Student: The target is an N-acetyltransferase from Pseudomonadota.

Target sequence: MDVLPSERLTFSLMDASDAPLMFELDQDPEVMHFISGGKTTSYDDVLQVFLPRLAQYRNPTKGWGLWKVVESASDEFIGWVLVRPMAFFSADRDDSDLELGWRFKRAAWGKGYATEAARQIMMTISQTTAVTKFSALAVEDNHASINIMTKLGMRFEKKALHKDPLGDMDVVYYRLNMNKSTD

Starting minibinder sequence: SKKYTDEEIEEMAEELEEEFEELEEEGGDLDELFLILVGLAKLAQKNPKAKKIYKEAFDRFLEYRKQQ

Predicted complex (target, then binder):
Amino acid sequence: MDVLPSERLTFSLMDASDAPLMFELDQDPEVMHFISGGKTTSYDDVLQVFLPRLAQYRNPTKGWGLWKVVESASDEFIGWVLVRPMAFFSADRDDSDLELGWRFKRAAWGKGYATEAARQIMMTISQTTAVTKFSALAVEDNHASINIMTKLGMRFEKKALHKDPLGDMDVVYYRLNMNKSTD
Amino acid sequence: SKKYTDEEIEEMAEELEEEFEELEEEGGDLDELFLILVGLAKLAQKNPKAKKIYKEAFDRFLEYRKQQ
């Protein structure tokens, strides 16, 4: 699946050769604040934990994975957008409800980049597949992430424990149902 | 926009080779080598010659790491 450039950004699915870029992004404690409490990610964890996880859900045909986000004017890597089935690592996996997530370098914050990127990717998937349901989750105090969910048109769904092999977490869920009516 | 000359890219490749040689001789610091790879991965987004050098170096790094 190819995602056309947005106004300011270009996109490609990440693979194992992007490990140094994933590592660099995770070196900023402020970026990691709501993920690990500010603990940065070692390159061994990228190679031994996060790349094997990516390999499990990555599907280029369906557009599932980490979408590398590059700023067109500078050709700089600025972050990624996650796409995968909701609850992928549990018995509740739902391939008709795609989880969106995002992680951006601090220098890229406050420019609407996460919203622009997630919107472009979400629209491409909805136009080229039967998927019409997108969800996102964050800890309740992650107001910046929730603001992005709201800007994408997502609405509050529930609070619940999110179960994952890497650790369980109390989160809020937001969801968007894209209307494909034939009016 | 910044352009890198072929000479500058070759100097980066020579630096990488020296770091690999030190690692093989002394059992050096994989962390330092990986940081050089981070710099190259960023340059590889902009420059095809740097992309080729990065790809070869990253594969070599992974192979060395497997032997540890």
């Amino acid at each position: 699946m190819d995602v056309l450039p947005s106004e300011r950004l270009t996109f490609s699915l990440m693979d194992a050769s992007d490990a140094p870029l994933m590592f660099e992004l995770d070196q900023d404690p402020e970026v990691m604040h709501f993920i690990s409490g500010g603990k940065t990610t070692s390159y061994d964890d990228v190679l031994q934990v996060f790349l094997p996880r990516l390999a499990q859900y990555r599907n280029p045909t369906k557009g599932w994975g980490l979408w590398k986000v590059v700023e067109s004017a500078s050709d700089e890597f600025i972050g990624w957008v996650l796409v995968r089935p909701m609850a992928f690592f549990s018995a509740d996996r739902d391939d008709s409800d795609l989880e969106l997530g995002w992680r951006f370098k601090r220098a890229a914050w406050g420019k609407g980049y996460a919203t622009e990127a997630a919107r472009q990717i979400m629209m491409t998937i909805s136009q080229t597949t039967a998927v019409t349901k997108f969800s996102a989750l964050a800890v309740e105090d992650n107001h910046a992430s929730i603001n992005i969910m709201t800007k994408l048109g997502m609405r509050f769904e529930k609070k619940a424990l999110h179960k994952d092999p890497l650790g369980d977490m109390d989160v809020v869920y937001y969801r968007l149902n894209m209307n494909k009516s034939t009016d | 926009s910044k352009k890198y000359t072929d000479e500058e890219i070759e100097e980066m490749a020579e630096e990488l080779e020296e770091e690999f040689e030190e690692l093989e001789e002394e059992g050096g610091d994989l962390d330092e080598l990986f940081l050089i790879l981070v710099g190259l991965a960023k340059l590889a987004q902009k420059n095809p010659k740097a992309k080729k050098i990065y790809k070869e170096a990253f594969d070599r790094f992974l192979e060395y790491r497997k032997q540890q």

All structures and binding outcomes here are computed predictions, not experimental measurements.

What happens with the binder substitutions F34M, V38R and F61I?

Tutor: F34 rests against the target's P20, F23 and Y43, V38 against its P20, F23 and E24, and F61 against its Y43. This mutant is predicted to impair binding severely, leaving no reliable bound pose. Removing two rings while pushing a long, charged arginine into a mostly nonpolar patch probably spoils the fit. The starting design remains the current lead.

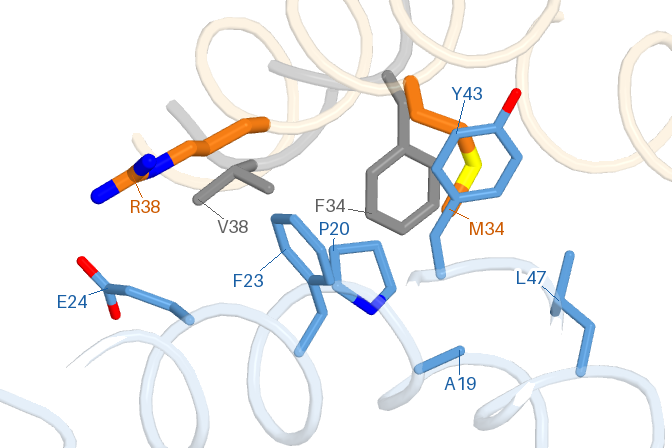
F34M and V38R are overlaid on the earlier pose near target P20, F23 and Y43, with old side chains gray, new ones orange and target residues blue. Here and below, any dashes link polar atoms that lie close in one sampled model; some don't hold up in repeat predictions, and the text doesn't count them.

Student: What about D31M with R65L?

Tutor: D31 touches and hydrogen-bonds to target Y43, while R65 forms a salt bridge with target D44 and lies against L47. The pair is predicted to impair binding greatly, and the binder cannot be placed with confidence. Both replacements are nonpolar, so lost polar contacts may be responsible, though neither substitution is tested alone.

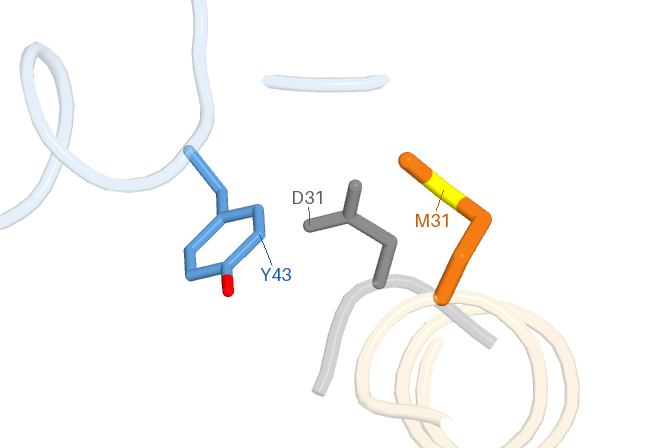
D31M is overlaid on the earlier pose beside target Y43.

Student: And F58E with R65H?

Tutor: F58 covers target S17, A19 and P20, and R65 pairs with target D44. Together these substitutions are predicted to impair binding sharply, with no dependable pose. Glutamate likely pays a price for shedding water beside alanine and proline, and histidine is shorter than arginine and usually uncharged.

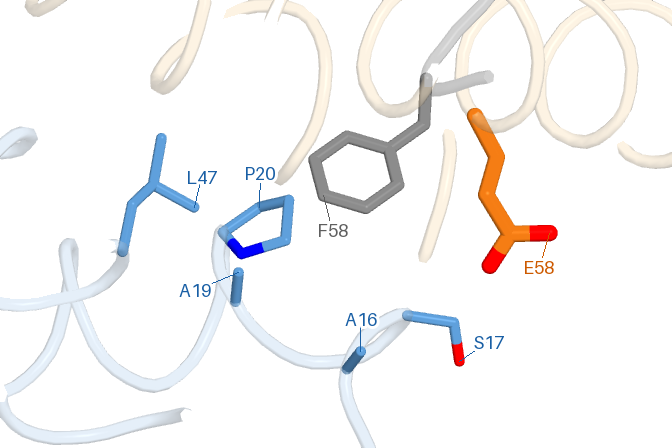
F58E is shown with target S17, A19, P20 and L47.

Student: How do K42R, Y54A and F58W fare?

Tutor: K42 makes a salt bridge with target E24. Y54 hydrogen-bonds to the target's S17 backbone and, like F58, leans on its P20. The mutant is predicted to impair binding heavily. No clear pose emerges, but alanine may leave a gap while tryptophan crowds the space that phenylalanine fills.

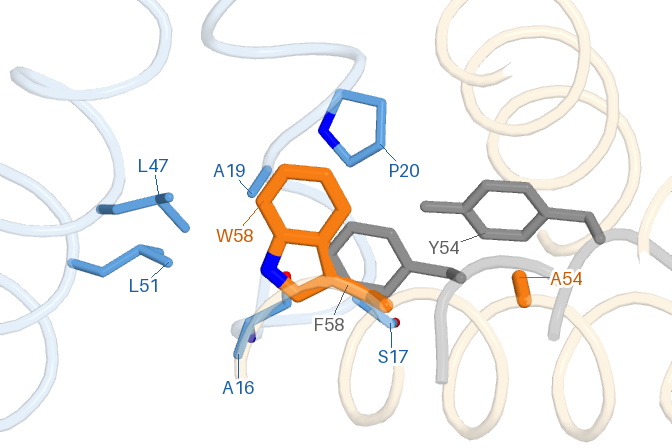
F58W and Y54A appear near target S17, A19 and P20.

Student: Suppose R65H comes with L37W?

Tutor: L37 only grazes target P20, whereas R65 reaches target D44 and L47. This too is predicted to impair binding severely, and the binder's placement is uncertain. The salt bridge is probably lost, and a light contact at position 37 need not mean there is room for tryptophan.

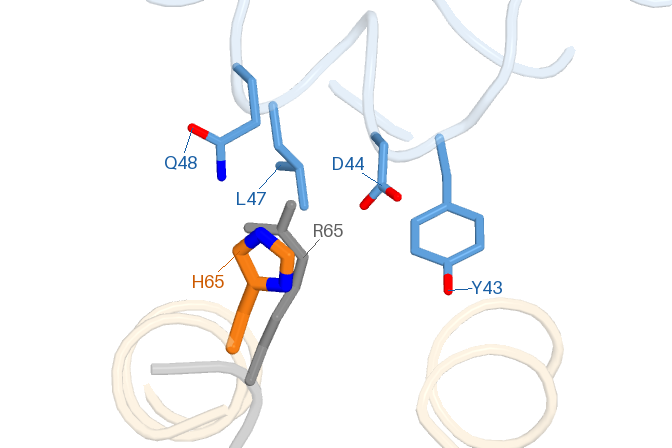
R65H is drawn with target Y43, D44, L47 and Q48.

Student: What do D31S, F34I and L35F do?

Tutor: D31 hydrogen-bonds to target Y43, F34 sits among the target's P20, F23 and Y43, and L35 just brushes its F23. The combination is predicted to impair binding greatly, without a credible pose. One possible reason is that isoleucine, although hydrophobic, cannot reproduce the broad, flat face of phenylalanine.

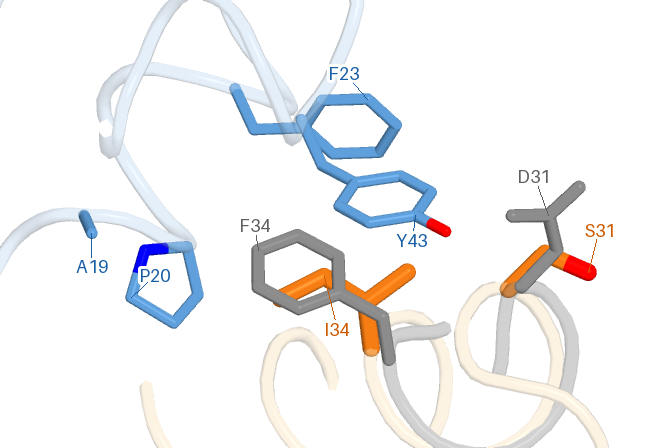
F34I and D31S are shown beside target P20, F23 and Y43.

Student: What about F34Y, Y54E and L62V?

Tutor: F34 occupies that same patch, Y54 meets target S17 and P20, and L62 touches target L47. These changes are predicted to impair binding by a wide margin. Y34 keeps target F23 and Y43, and E54 hydrogen-bonds to target S17, but both lose P20. V62 hardly reaches target L47, and the binder's D31 loses its hydrogen bond. Thinner packing seems to outweigh the gains, which include a salt bridge from binder K55 to target D15.

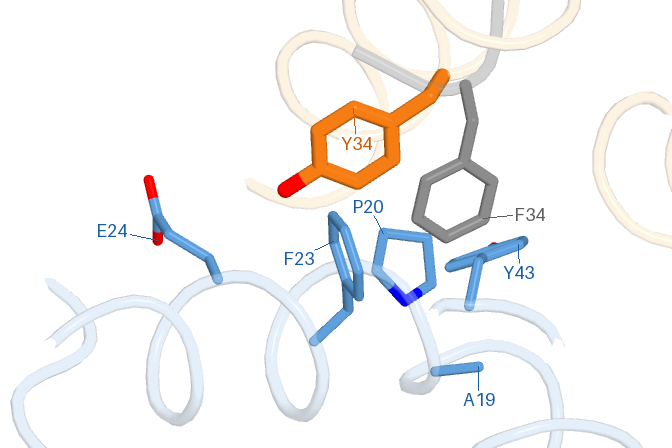
F34Y appears among target P20, F23 and Y43.

Student: And D31Y, L35Q and K55T?

Tutor: D31 has its hydrogen bond to target Y43, L35 skims target F23, and K55 has no lasting contact. This mutant is predicted to improve binding greatly and becomes the current lead. Y31 lies against target Y43 without the hydrogen bond, Q35 still only skims F23, and T55 has no steady partner. Elsewhere, binder L30 gains target Y43, binder F34 gains target A19, and binder K3 hydrogen-bonds to the target's A73 backbone. Fuller packing may explain the gain, but no single substitution can take the credit.

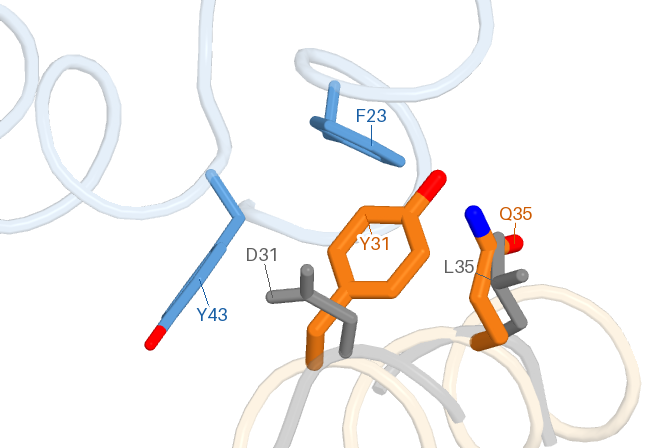
D31Y and L35Q are drawn with target F23 and Y43.

Student: Building on that, what do K42R, K46M and Y54F do?

Tutor: K42 pairs with target E24. K46 forms a salt bridge with target E76, touches D75 and hydrogen-bonds to the S74 backbone, while Y54 bonds to the target's S17 backbone. The mutant is predicted to impair binding, so the current lead stays. R42 preserves its salt bridge, but M46 and F54 offer only packing, and binder K3 loses its bond to target A73. The missing polar contacts are the likely cost.

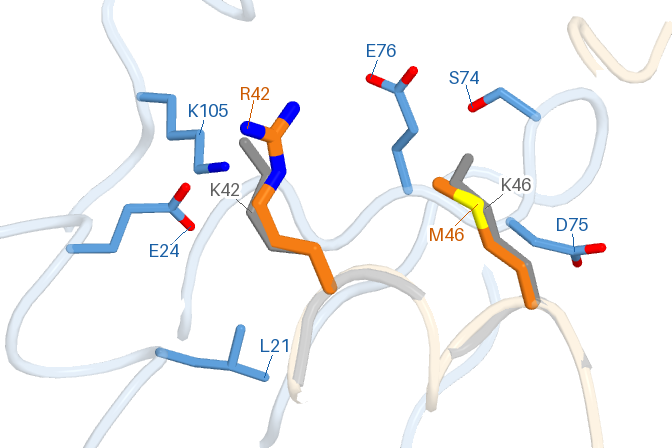
K42R and K46M are shown near target E24, S74, D75 and E76.

Student: How about L30V, F34M and R65G?

Tutor: L30 touches target Y43, F34 spans the target's A19, P20, F23, Y43 and L47, and R65 pairs with its D44. Replacing all three is predicted to impair binding severely, and no trustworthy pose remains. Packing around target Y43 probably suffers, while glycine removes the salt bridge and may loosen the binder's third helix.

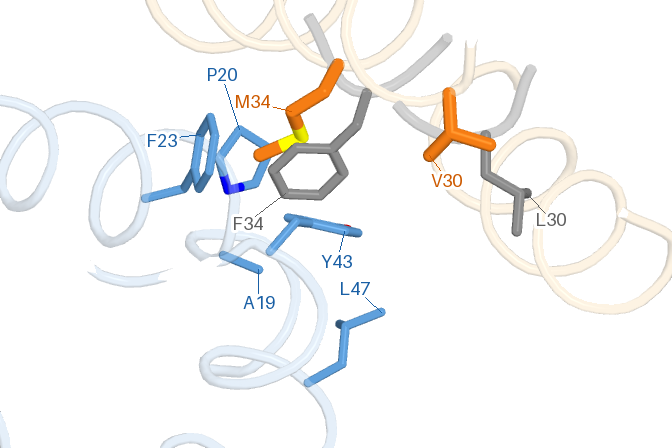
F34M and L30V appear beside target P20, F23 and Y43.

Student: What comes of F34I with Y54E?

Tutor: F34 fills the middle of that nonpolar patch, and Y54 contacts target S17 and P20. The pair is predicted to impair binding strongly, with no settled pose. Both original rings lie on target P20, so removing them together plausibly leaves the proline poorly covered.

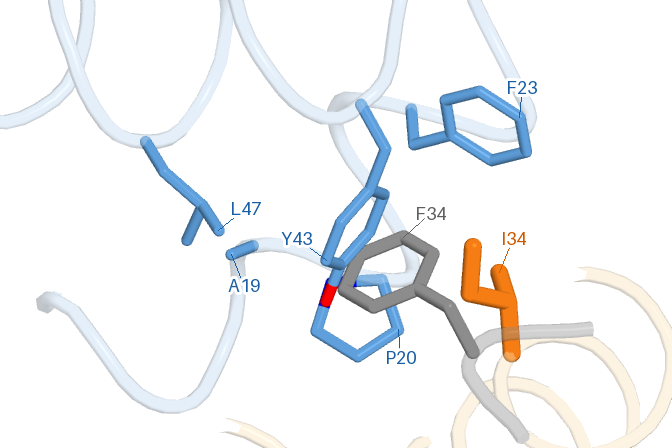
F34I is drawn with target A19, P20, F23, Y43 and L47.

Student: And Y31E with Y54Q?

Tutor: Y31 rests on target Y43, while Y54 bonds to the target's S17 backbone and touches its P20. These substitutions are predicted to improve binding, and the mutant becomes the current lead. E31 still lies against target Y43, and Q54 keeps the backbone bond while giving up P20. Binder F58 gains target L47, and binder K51 gains a hydrogen bond to target S17, though it also nears the like-charged target K68. Apparently neither tyrosine ring is essential, but the contacts do not fully explain the gain.

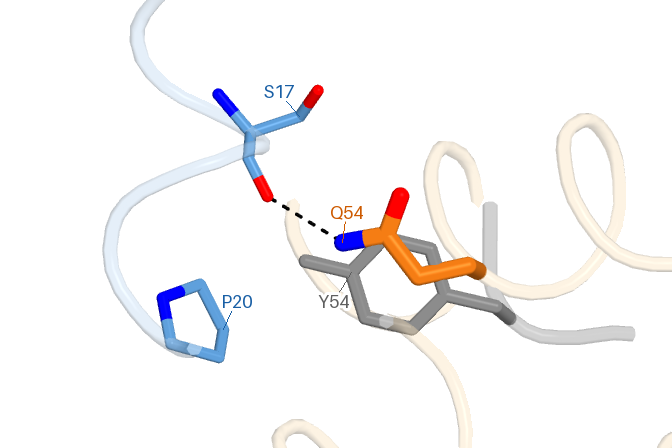
Y54Q is shown beside target S17 and P20.

Student: From there, what about V38N and K46E?

Tutor: V38 nestles against target P20, F23 and E24, and K46 engages target S74, D75 and E76. This mutant is predicted to impair binding greatly and has no reliable placement. Asparagine probably suits the nonpolar contact poorly, and the reversed charge at position 46 would be expected to repel the target's D75 and E76.

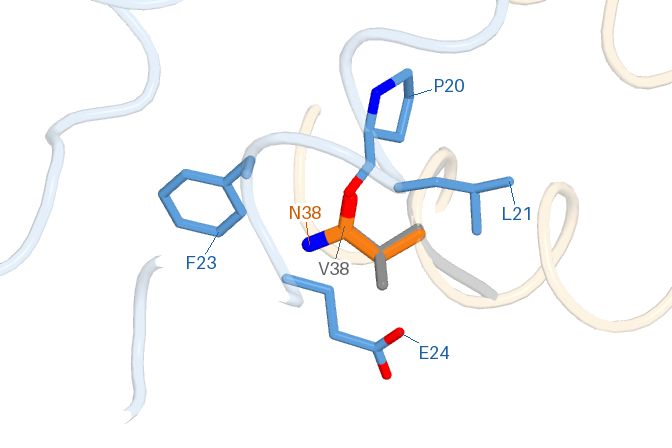
V38N is overlaid on the earlier pose near target P20, F23 and E24.

Student: What happens with Q45Y and F61Y?

Tutor: Q45 touches target L21 and hydrogen-bonds to target K68, and F61 lies on target Y43 and L47. The two tyrosines are predicted to impair binding sharply. Y45 loses the bond to K68 but adds contacts with target V70, E76 and F77, plus hydrogen bonds to the D75 and F77 backbones. Y61 loses target Y43, and the binder's F34 and K46 lose their links to target A19 and S74, respectively. The added contacts may come at the expense of more useful ones.

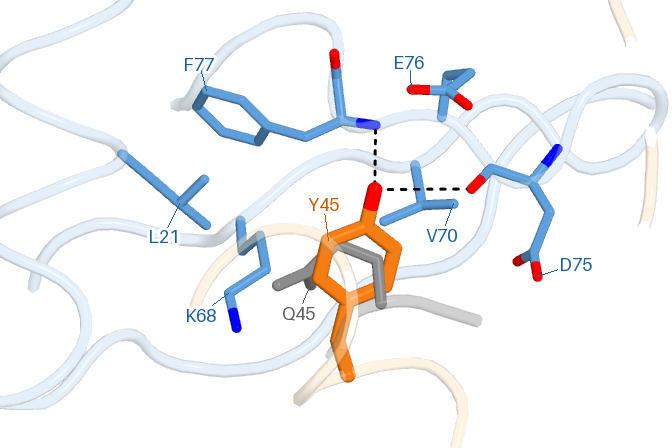
Q45Y appears among target L21, K68, V70, D75, E76 and F77.

Student: And if F34I is paired with K46I?

Tutor: F34 contacts target A19, P20, F23 and Y43, while K46 bonds to target S74 and E76. The result is predicted to impair binding severely, with no convincing pose. Isoleucine can make neither of lysine's polar contacts. Every mutant containing F34I fares badly, which suggests the ring matters, although other substitutions always accompany it.

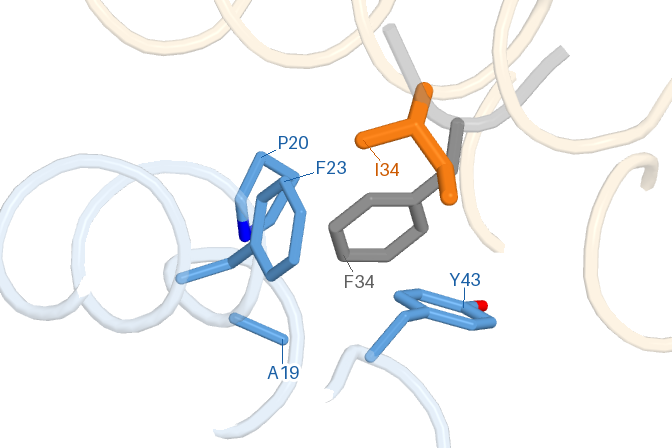
F34I is shown against target A19, P20, F23 and Y43.

Student: How do V38Y and Q54F fare?

Tutor: V38 sits against target P20, F23 and E24, and Q54 bonds to the target's S17 backbone. Adding these rings is predicted to impair binding greatly. The binder shifts, with Y38 meeting target P20, F23 and Y43, and F54 touching target A16 and S17 without a hydrogen bond. Binder L30 and E31 both lose target Y43. Tyrosine may simply be too large for valine's place.

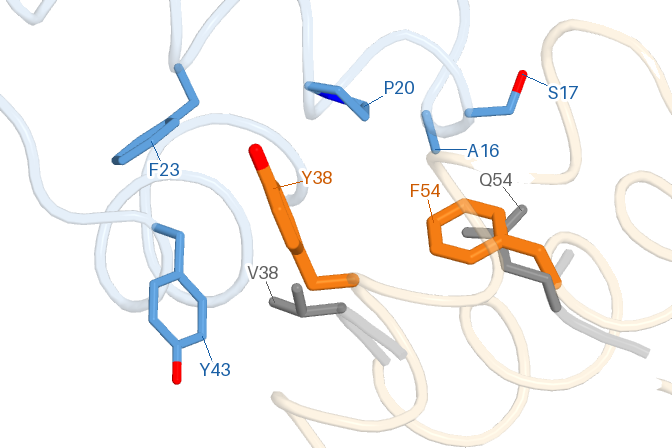
V38Y and Q54F are drawn near target S17, P20, F23 and Y43, with the old binder overlaid on the new pose.

Student: What about A41V with R65E?

Tutor: A41 touches target P20 and L21, and R65 pairs with target D44 while resting on L47. This mutant is predicted to impair binding. V41 keeps alanine's partners, but E65 trades the salt bridge for a like charge near target D44. That repulsion is a plausible cause, despite a new hydrogen bond to target Q48.

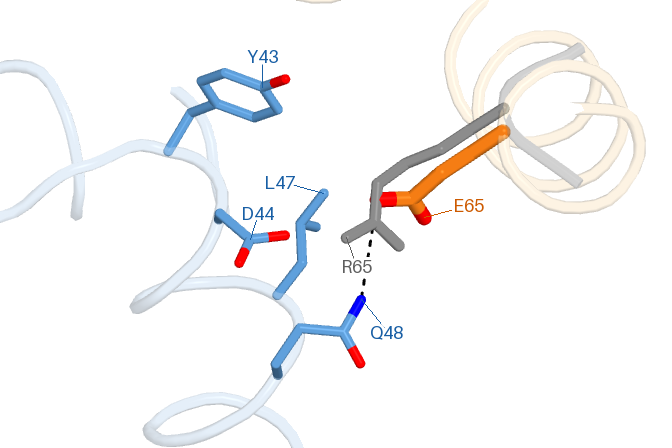
R65E appears with target D44, L47 and Q48.

Student: And A41I with K51L?

Tutor: A41 lies close against target P20 and L21. K51 hydrogen-bonds to target S17 and forms a salt bridge with target D18, near the target's K68. The pair is predicted to impair binding heavily, leaving the pose unresolved. Isoleucine may overfill alanine's space, and leucine gives up both polar contacts, even though it removes a like-charge pairing.

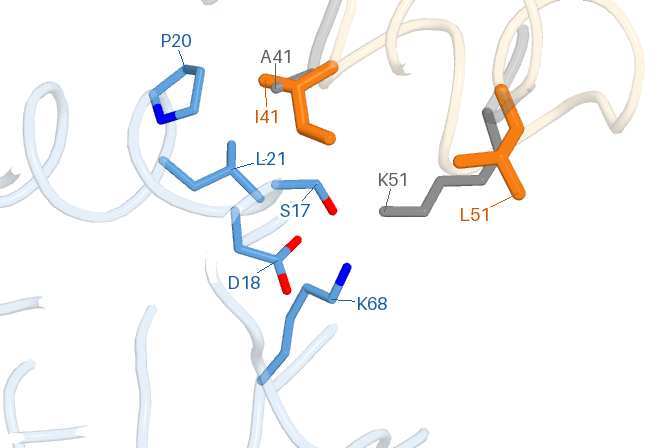
A41I and K51L are shown near target S17, D18, P20, L21 and K68.

Student: Which design comes out best overall?

Tutor: The current lead, which differs from the start by D31E, L35Q, Y54Q and K55T. Together these are predicted to improve binding greatly, and the interface is modelled with confidence.

Final sequence: SKKYTDEEIEEMAEELEEEFEELEEEGGDLEELFQILVGLAKLAQKNPKAKKIQTEAFDRFLEYRKQQ

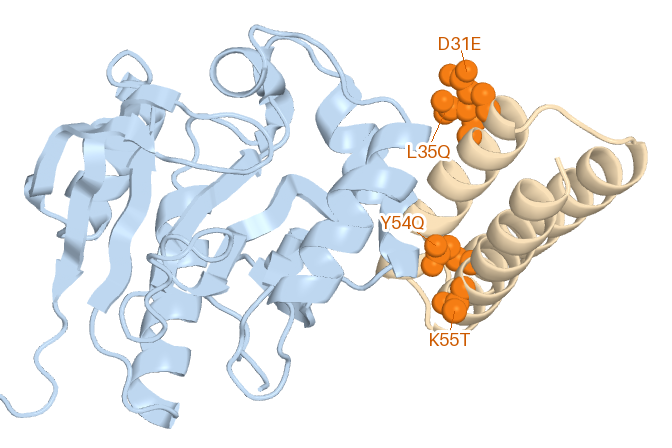
The whole final complex shows the target in pale blue and the binder in pale orange, with side chains that differ from the start as orange spheres.

Student: So what does this target want from a binder?

Tutor: The predictions favor a closely fitted nonpolar face over the target's A19, P20, L21, F23, Y43 and L47. On the binder, that means phenylalanines at 34, 58 and 61, a compact valine at 38 and a small alanine at 41, with L30 and E31 lying against target Y43.

Around that core, they favor matched polar partners: binder K42 with target E24, K46 with target E76, K51 with target D18, and R65 with target D44. Glutamines at binder positions 45 and 54 supply hydrogen bonds to the target's K68 and its S17 backbone. Positions 31 and 54 each accept a ring or a suitable polar side chain.

The predictions argue against replacing the core phenylalanines, putting bulky or polar groups at 38, enlarging 41 or 45, and removing or reversing the positive charges that face the target's acidic residues. Since every mutant combines substitutions, each of these preferences is an inference from the overall pattern.